# Mutating a nanobody against a Marivivens BON domain-containing protein

The nanobody covers a surface where strands, loops and helix meet on its target, a BON domain-containing protein from Marivivens. Nothing here has been assayed: the structures and all effects on binding are a model's predictions.

Target sequence: MAQRAWKMMRDGDALVYGRRFPARFDVSAQSSFPMLRRGRLAMQIRQDLWRELQSLRGFSPAIEVRTMDGGVIVRAGGSVDGRFPKSSTADRIQQLLDDPKKRVRWINNARLTEQTET

Starting nanobody: QVQLQESGGGLVQAGGSLRLSCAASGHTDALAYMGWFRQAPGKEREFVGAIIWFLRSTSYADSVKDRFTISRDNAKNTVYLEMNNLKPEDTAVYYCAATWSYRPLRPSASSYVYWGQGTQVTVSS

The predicted pose of the binder on its target:
Amino acid sequence: MAQRAWKMMRDGDALVYGRRFPARFDVSAQSSFPMLRRGRLAMQIRQDLWRELQSLRGFSPAIEVRTMDGGVIVRAGGSVDGRFPKSSTADRIQQLLDDPKKRVRWINNARLTEQTET
Amino acid sequence: QVQLQESGGGLVQAGGSLRLSCAASGHTDALAYMGWFRQAPGKEREFVGAIIWFLRSTSYADSVKDRFTISRDNAKNTVYLEMNNLKPEDTAVYYCAATWSYRPLRPSASSYVYWGQGTQVTVSS
């Protein structure tokens, strides 16, 4: 149980999901989303980010979800120990965030619940 | 997966105003940007302005700044282009476009995946 735990930390208007704190973004990409359950959204994106970058040694994923008027901005990425191809890694993260099938799934799994509809 | 339909084009006198609408349907929750482009006869398609779909942050081409405004109605999945102080040079087919790709401040048409069919705006003197 403890080895599967991830931490959610608040930083002003942002929610940060990761294992290393304070979170460091040696590499990242951004995207926008509707207003969603921020923790659920972060967990969904982190799973796919980890799979995308599982060959990147020393990578510790982090997801930041910042509340804005009308929706959220997500920063996905994390820290990397040592040298790595920063530009191509950032492109891979951006392509992940841009994948329309993944975006639909993440949104559906993080949609606000019934108590927010009333 | 997203369909876009423009409306509100027409003929208007110079100095007048016109409001275009772009209705989006389908998987609209996945969109990141909505933009407006225009194309005059014999010219290449030109960026007019864009909005980050859920955040109301907007950007505009210099030629239309302070005259055109982009807004969004969240309840209707509709984006508007309010055009004021229209000039004959604004005569064009206006297209709305959308993308799920978040590559900030990319006014290039190649960044957009979904396109409407266009609506004609004619500004007479």

Residues are numbered sequentially along each chain, not by an antibody scheme. Each step mutates the current lead, the best design so far, and is compared with it.

## L55->K

Binder L55, in CDR2, rests against target M68, G71 and I73. Does L55->K affect how the binder binds the target?

It seems to: predicted binding weakens greatly, and the model finds no reliable placement for the binder. Burying a charge in this largely nonpolar patch is probably too costly.

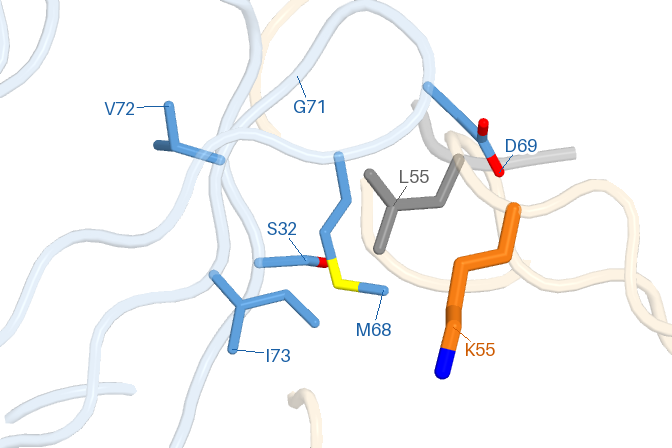
L55->K, with the old side chain in gray, the new one in orange, and target residues including M68, G71 and I73 in blue. These views use one predicted model apiece and draw its polar contacts as dashes; a bond that most other predictions lack is treated as absent in the text.

## A32->N/F54->Y/Y102->F

Binder A32 grazes target S32 and R103, and binder F54 lies against target F33 and P34. Binder Y102 covers target Q30, S31 and S32, with backbone hydrogen bonds to Q94 and D98. Weaker or stronger: the binder with A32->N/F54->Y/Y102->F?

Neither, by prediction, so the starting design stays. The asparagine hydrogen-bonds to target S31, S32 and R103. Both rings keep their packing, and binder F102 adds target I73 but loses the Q94 bond. Elsewhere, binder A30 gains target P100, binder H27 leaves target V104, and binder R103 loses its salt bridge to target D98. Gains and losses may cancel.

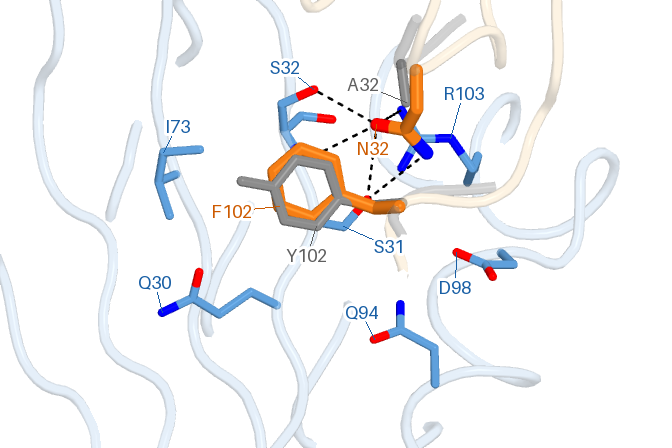
Y102->F and A32->N beside target Q30, S31, S32, I73 and R103.

## A30->I/W100->P

Binder A30 makes a backbone hydrogen bond to target R103. Binder W100 touches target D98 and P100 and hydrogen-bonds to the D98 backbone. Does A30->I/W100->P make this a better binder?

Yes, the model says it does, and both mutations carry forward. The isoleucine keeps the backbone bond and nestles against target P100, R103 and V104, while the proline retains only packing against D98. Added nonpolar contact with the helix is a plausible reason, though neither mutation is tried alone.

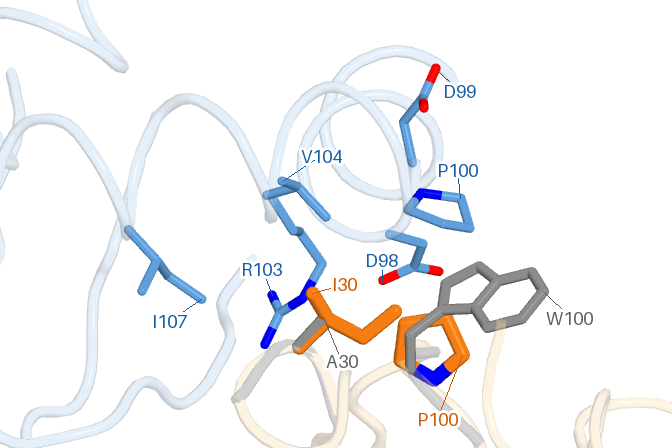
A30->I and W100->P with target D98, P100, R103 and V104.

## L55->F

Binder L55 sits on the patch formed by target M68, G71 and I73. Does L55->F affect binding?

It seems to: predicted binding improves, and the mutation joins the current lead. The ring keeps those partners and also reaches target S32 and D69. A broader hydrophobic side chain probably covers the patch more fully, which also fits the poor result with lysine.

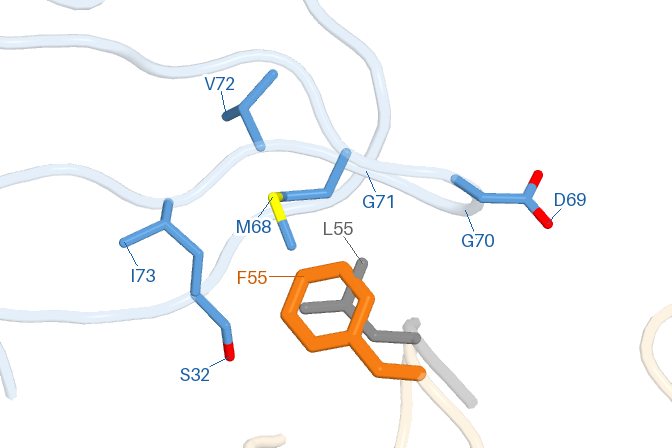
L55->F among target S32, M68, D69, G71 and I73.

## D29->Y/I30->Y/Y102->L

Binder D29 forms a salt bridge with target R111 and touches P34 and I107, while binder I30 meets target P100, R103 and V104. Binder Y102 now lies on target Q30, S31, S32 and I73, with a backbone bond to D98. Weaker or stronger: the binder with D29->Y/I30->Y/Y102->L?

Much weaker in the prediction, with no dependable bound arrangement. The lost charge pair, crowding at the helix or the missing ring over the strand could each contribute.

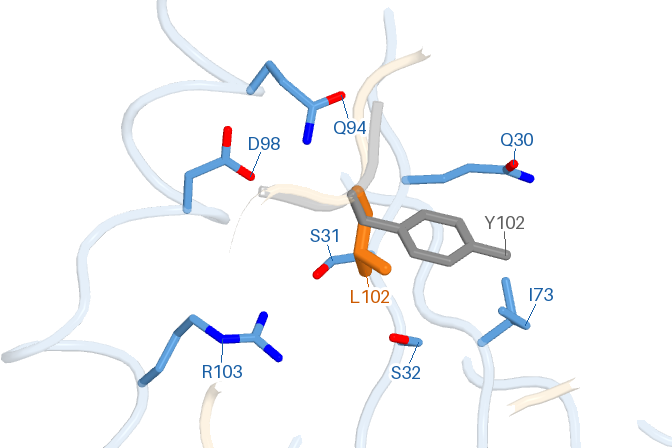
Y102->L, laid onto the earlier design's pose, near target Q30, S31, S32 and I73.

## L31->M/S101->L/Y102->R

Binder L31 only brushes target S32 and R103. Binder S101 hydrogen-bonds to target D98, and binder Y102 spans target Q30 to S32. Does L31->M/S101->L/Y102->R make this a better binder?

No, it is predicted to be a far worse one, and its position on the target is uncertain. Leucine cannot supply serine's side-chain hydrogen bond, and arginine puts a flexible, charged group where a ring lay. Either may matter, but the mutations cannot be separated here.

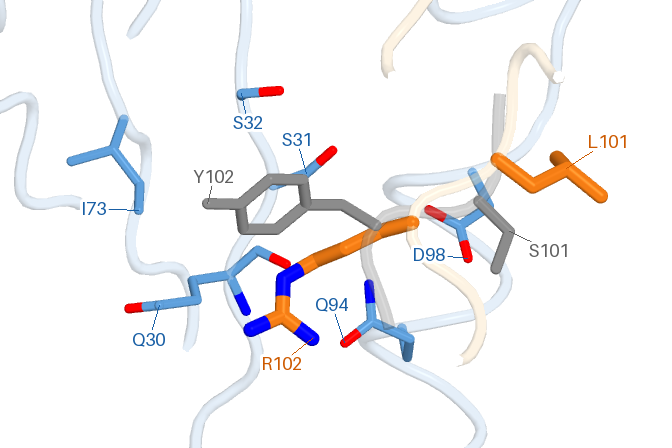
Y102->R and S101->L with target Q30, S31, S32 and D98.

## F54->Y

Binder F54 leans on target F33 and P34. Does F54->Y change how the binder binds?

It doesn't appear to in the model, and the mutation is not kept. Tyrosine touches the same residues, although binder D29 slips away from target P34. The shared aromatic ring probably does the work, with the hydroxyl adding little.

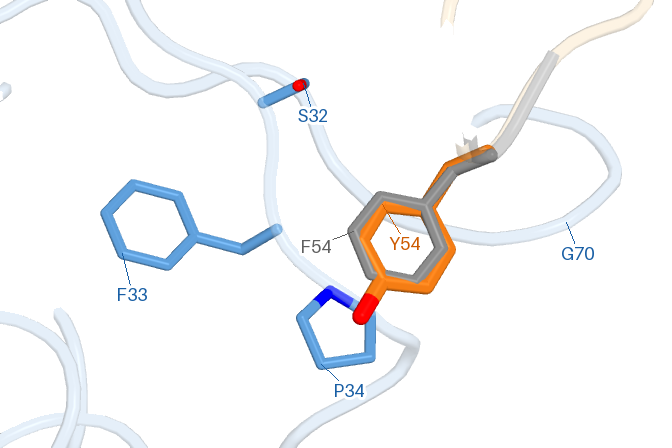
F54->Y next to target F33 and P34.

## D29->F/L31->N/Y102->S

Binder D29 pairs with target R111, binder L31 skims target S32 and R103, and binder Y102 covers target Q30 to S32 and I73. Weaker or stronger: the binder with D29->F/L31->N/Y102->S?

Far weaker, as computed, and no convincing complex emerges. Phenylalanine cannot form the salt bridge, and serine is too small to replace a ring. Both are reasonable suspects, though neither is isolated.

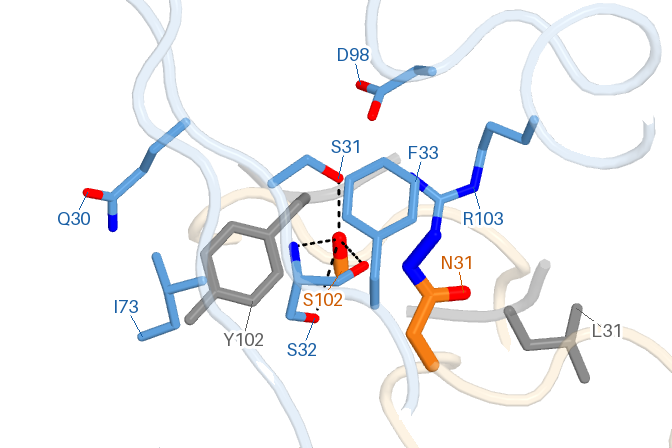
Y102->S and L31->N near target Q30, S31, S32, I73 and R103.

## A32->N/R56->K

Binder A32 lightly touches target S32. Binder R56, paired with target D69 in the starting design, now has no stable partner. Does A32->N/R56->K make this a better binder?

No, predicted binding is about the same, and the current lead stands. The asparagine hydrogen-bonds to target S31 and S32, including the S32 backbone, while the lysine finds no lasting contact. The new bonds may only repay the cost of taking these polar groups out of water.

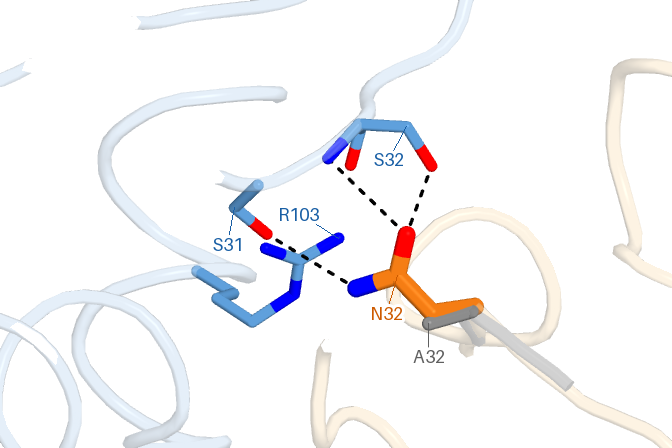
A32->N facing target S31, S32 and R103.

## D29->Y/F54->L/P100->F

Binder D29 bridges to target R111, and binder F54 contacts target F33 and P34. Binder P100 sits at the fringe of target D98, P100 and R103. Does D29->Y/F54->L/P100->F affect binding?

It seems to: modelled binding weakens sharply, leaving no trustworthy contacts to inspect. The variant gives up an acid, an aromatic contact and a proline that may stiffen CDR3, and any of these could be responsible.

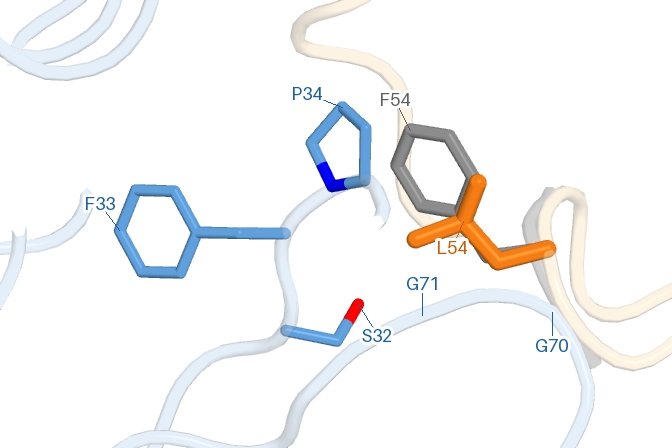
F54->L beside target F33 and P34.

## H27->I/R103->K

Binder H27 touches target V104. Binder R103 lies along target Q94 and forms a salt bridge with D98. Weaker or stronger: the binder with H27->I/R103->K?

Weaker, the model predicts. The isoleucine still meets target V104, but the lysine loses the salt bridge and hardly reaches Q94. This suggests that arginine's reach and broad charged tip matter beyond charge alone, although H27->I may share the blame.

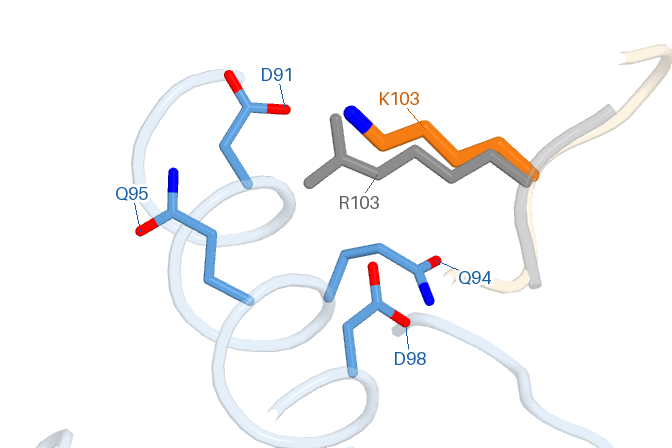
R103->K with target D91, Q94, Q95 and D98.

## S101->Y

Binder S101 sits against target D98 and hydrogen-bonds to it. Does S101->Y make this a better binder?

No, a worse one by prediction. Tyrosine still touches target D98, but the hydrogen bond is gone. Serine's short side chain probably sets its hydroxyl beside the acid, whereas tyrosine carries its own too far out.

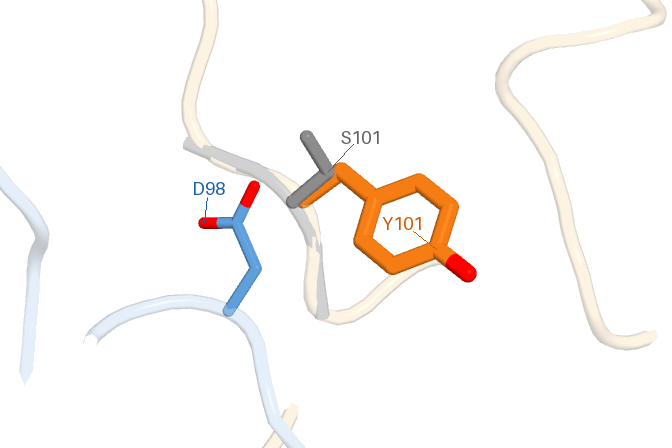
S101->Y against target D98.

## F54->Y/Y102->F/V113->D

Binder F54 meets target F33 and P34. Binder Y102 covers target Q30 to S32 and I73, with a backbone bond to D98, and binder V113 has no regular contact. Does F54->Y/Y102->F/V113->D affect binding?

It seems to: computed binding improves, and all three mutations enter the current lead. Both rings keep their packing and binder D113 makes no steady contact, while the backbone bond to target D98 and binder D29's contact with target P34 disappear. These contacts do not explain the gain. F54->Y alone makes little difference, which points tentatively to the other mutations or to the combination.

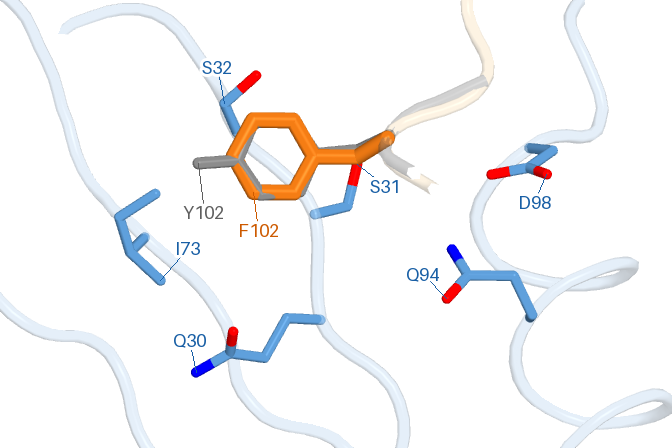
Y102->F with target Q30, S31, S32, I73 and D98.

## I30->K/Y54->M/P100->E

Binder I30 fits against target P100, R103 and V104, and binder Y54 against target F33 and P34. Binder P100 just grazes target S31, D98 and R103. Weaker or stronger: the binder with I30->K/Y54->M/P100->E?

Much weaker in the model, which cannot settle on a placement. Lysine near target R103 and glutamate near target D98 could each meet repulsion, and methionine removes a ring. Their separate effects are unknown.

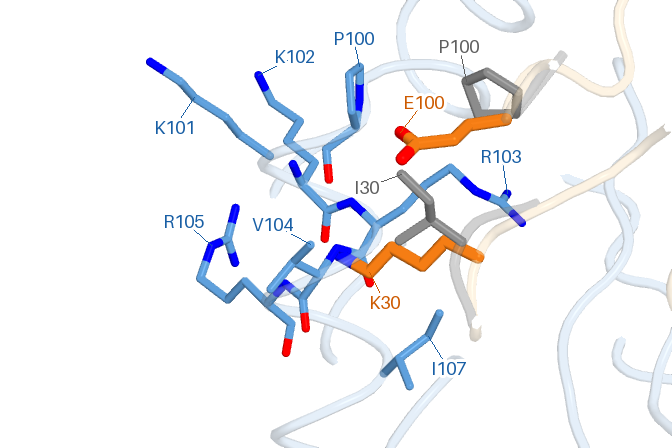
I30->K and P100->E, laid onto the earlier design's pose, near target P100, R103, V104 and I107.

## A32->N/R56->K

Binder A32 still only brushes target S32, and binder R56 still lacks a steady partner. Does A32->N/R56->K make the current lead a better binder?

No, it is essentially no different in the prediction, and the pair is not kept. The asparagine again hydrogen-bonds to target S31 and S32, and the lysine stays unengaged. As before, the new bonds may simply replace bonds to water.

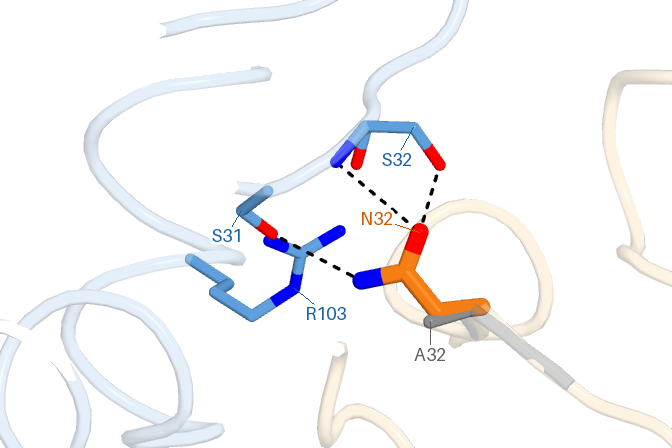
A32->N alongside target S31, S32 and R103.

## The resulting design and what the target wants

The best design carries A30->I/F54->Y/L55->F/W100->P/Y102->F/V113->D. It is predicted to bind far better than the start, with a confidently modelled interface.

Final sequence: QVQLQESGGGLVQAGGSLRLSCAASGHTDILAYMGWFRQAPGKEREFVGAIIWYFRSTSYADSVKDRFTISRDNAKNTVYLEMNNLKPEDTAVYYCAATPSFRPLRPSASSYDYWGQGTQVTVSS

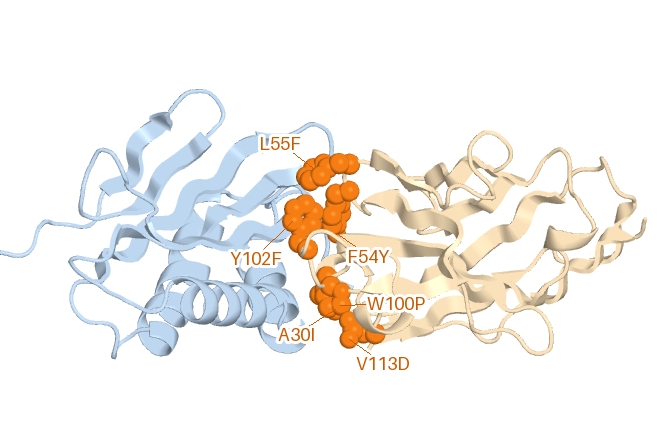
The whole final complex, with the target in pale blue, the binder in pale orange and the side chains that differ from the start as orange spheres.

The predictions favor aromatic rings over the target's strands and neighboring loops. The clearest case is binder position 55, where phenylalanine beats leucine on target M68, G71 and I73. Either phenylalanine or tyrosine suits binder position 54, against target F33 and P34, and binder position 102, over target Q30 to S32.

On the helical side, they favor nonpolar packing flanked by polar anchors. Binder I30, adopted together with binder P100, meets target P100 and V104, and binder H27 also touches V104. Binder D29 pairs with target R111, the small binder S101 hydrogen-bonds to target D98, and binder R103 forms salt bridges with target D91 and D98.

The predictions argue against lysine at binder position 55 and tyrosine at 101. With less certainty, because the mutations come in groups, they also disfavor replacing binder D29 or R103, removing the rings at 54 or 102, and putting lysine or tyrosine at 30. Extra hydrogen bonds from binder position 32 bring no evident predicted gain.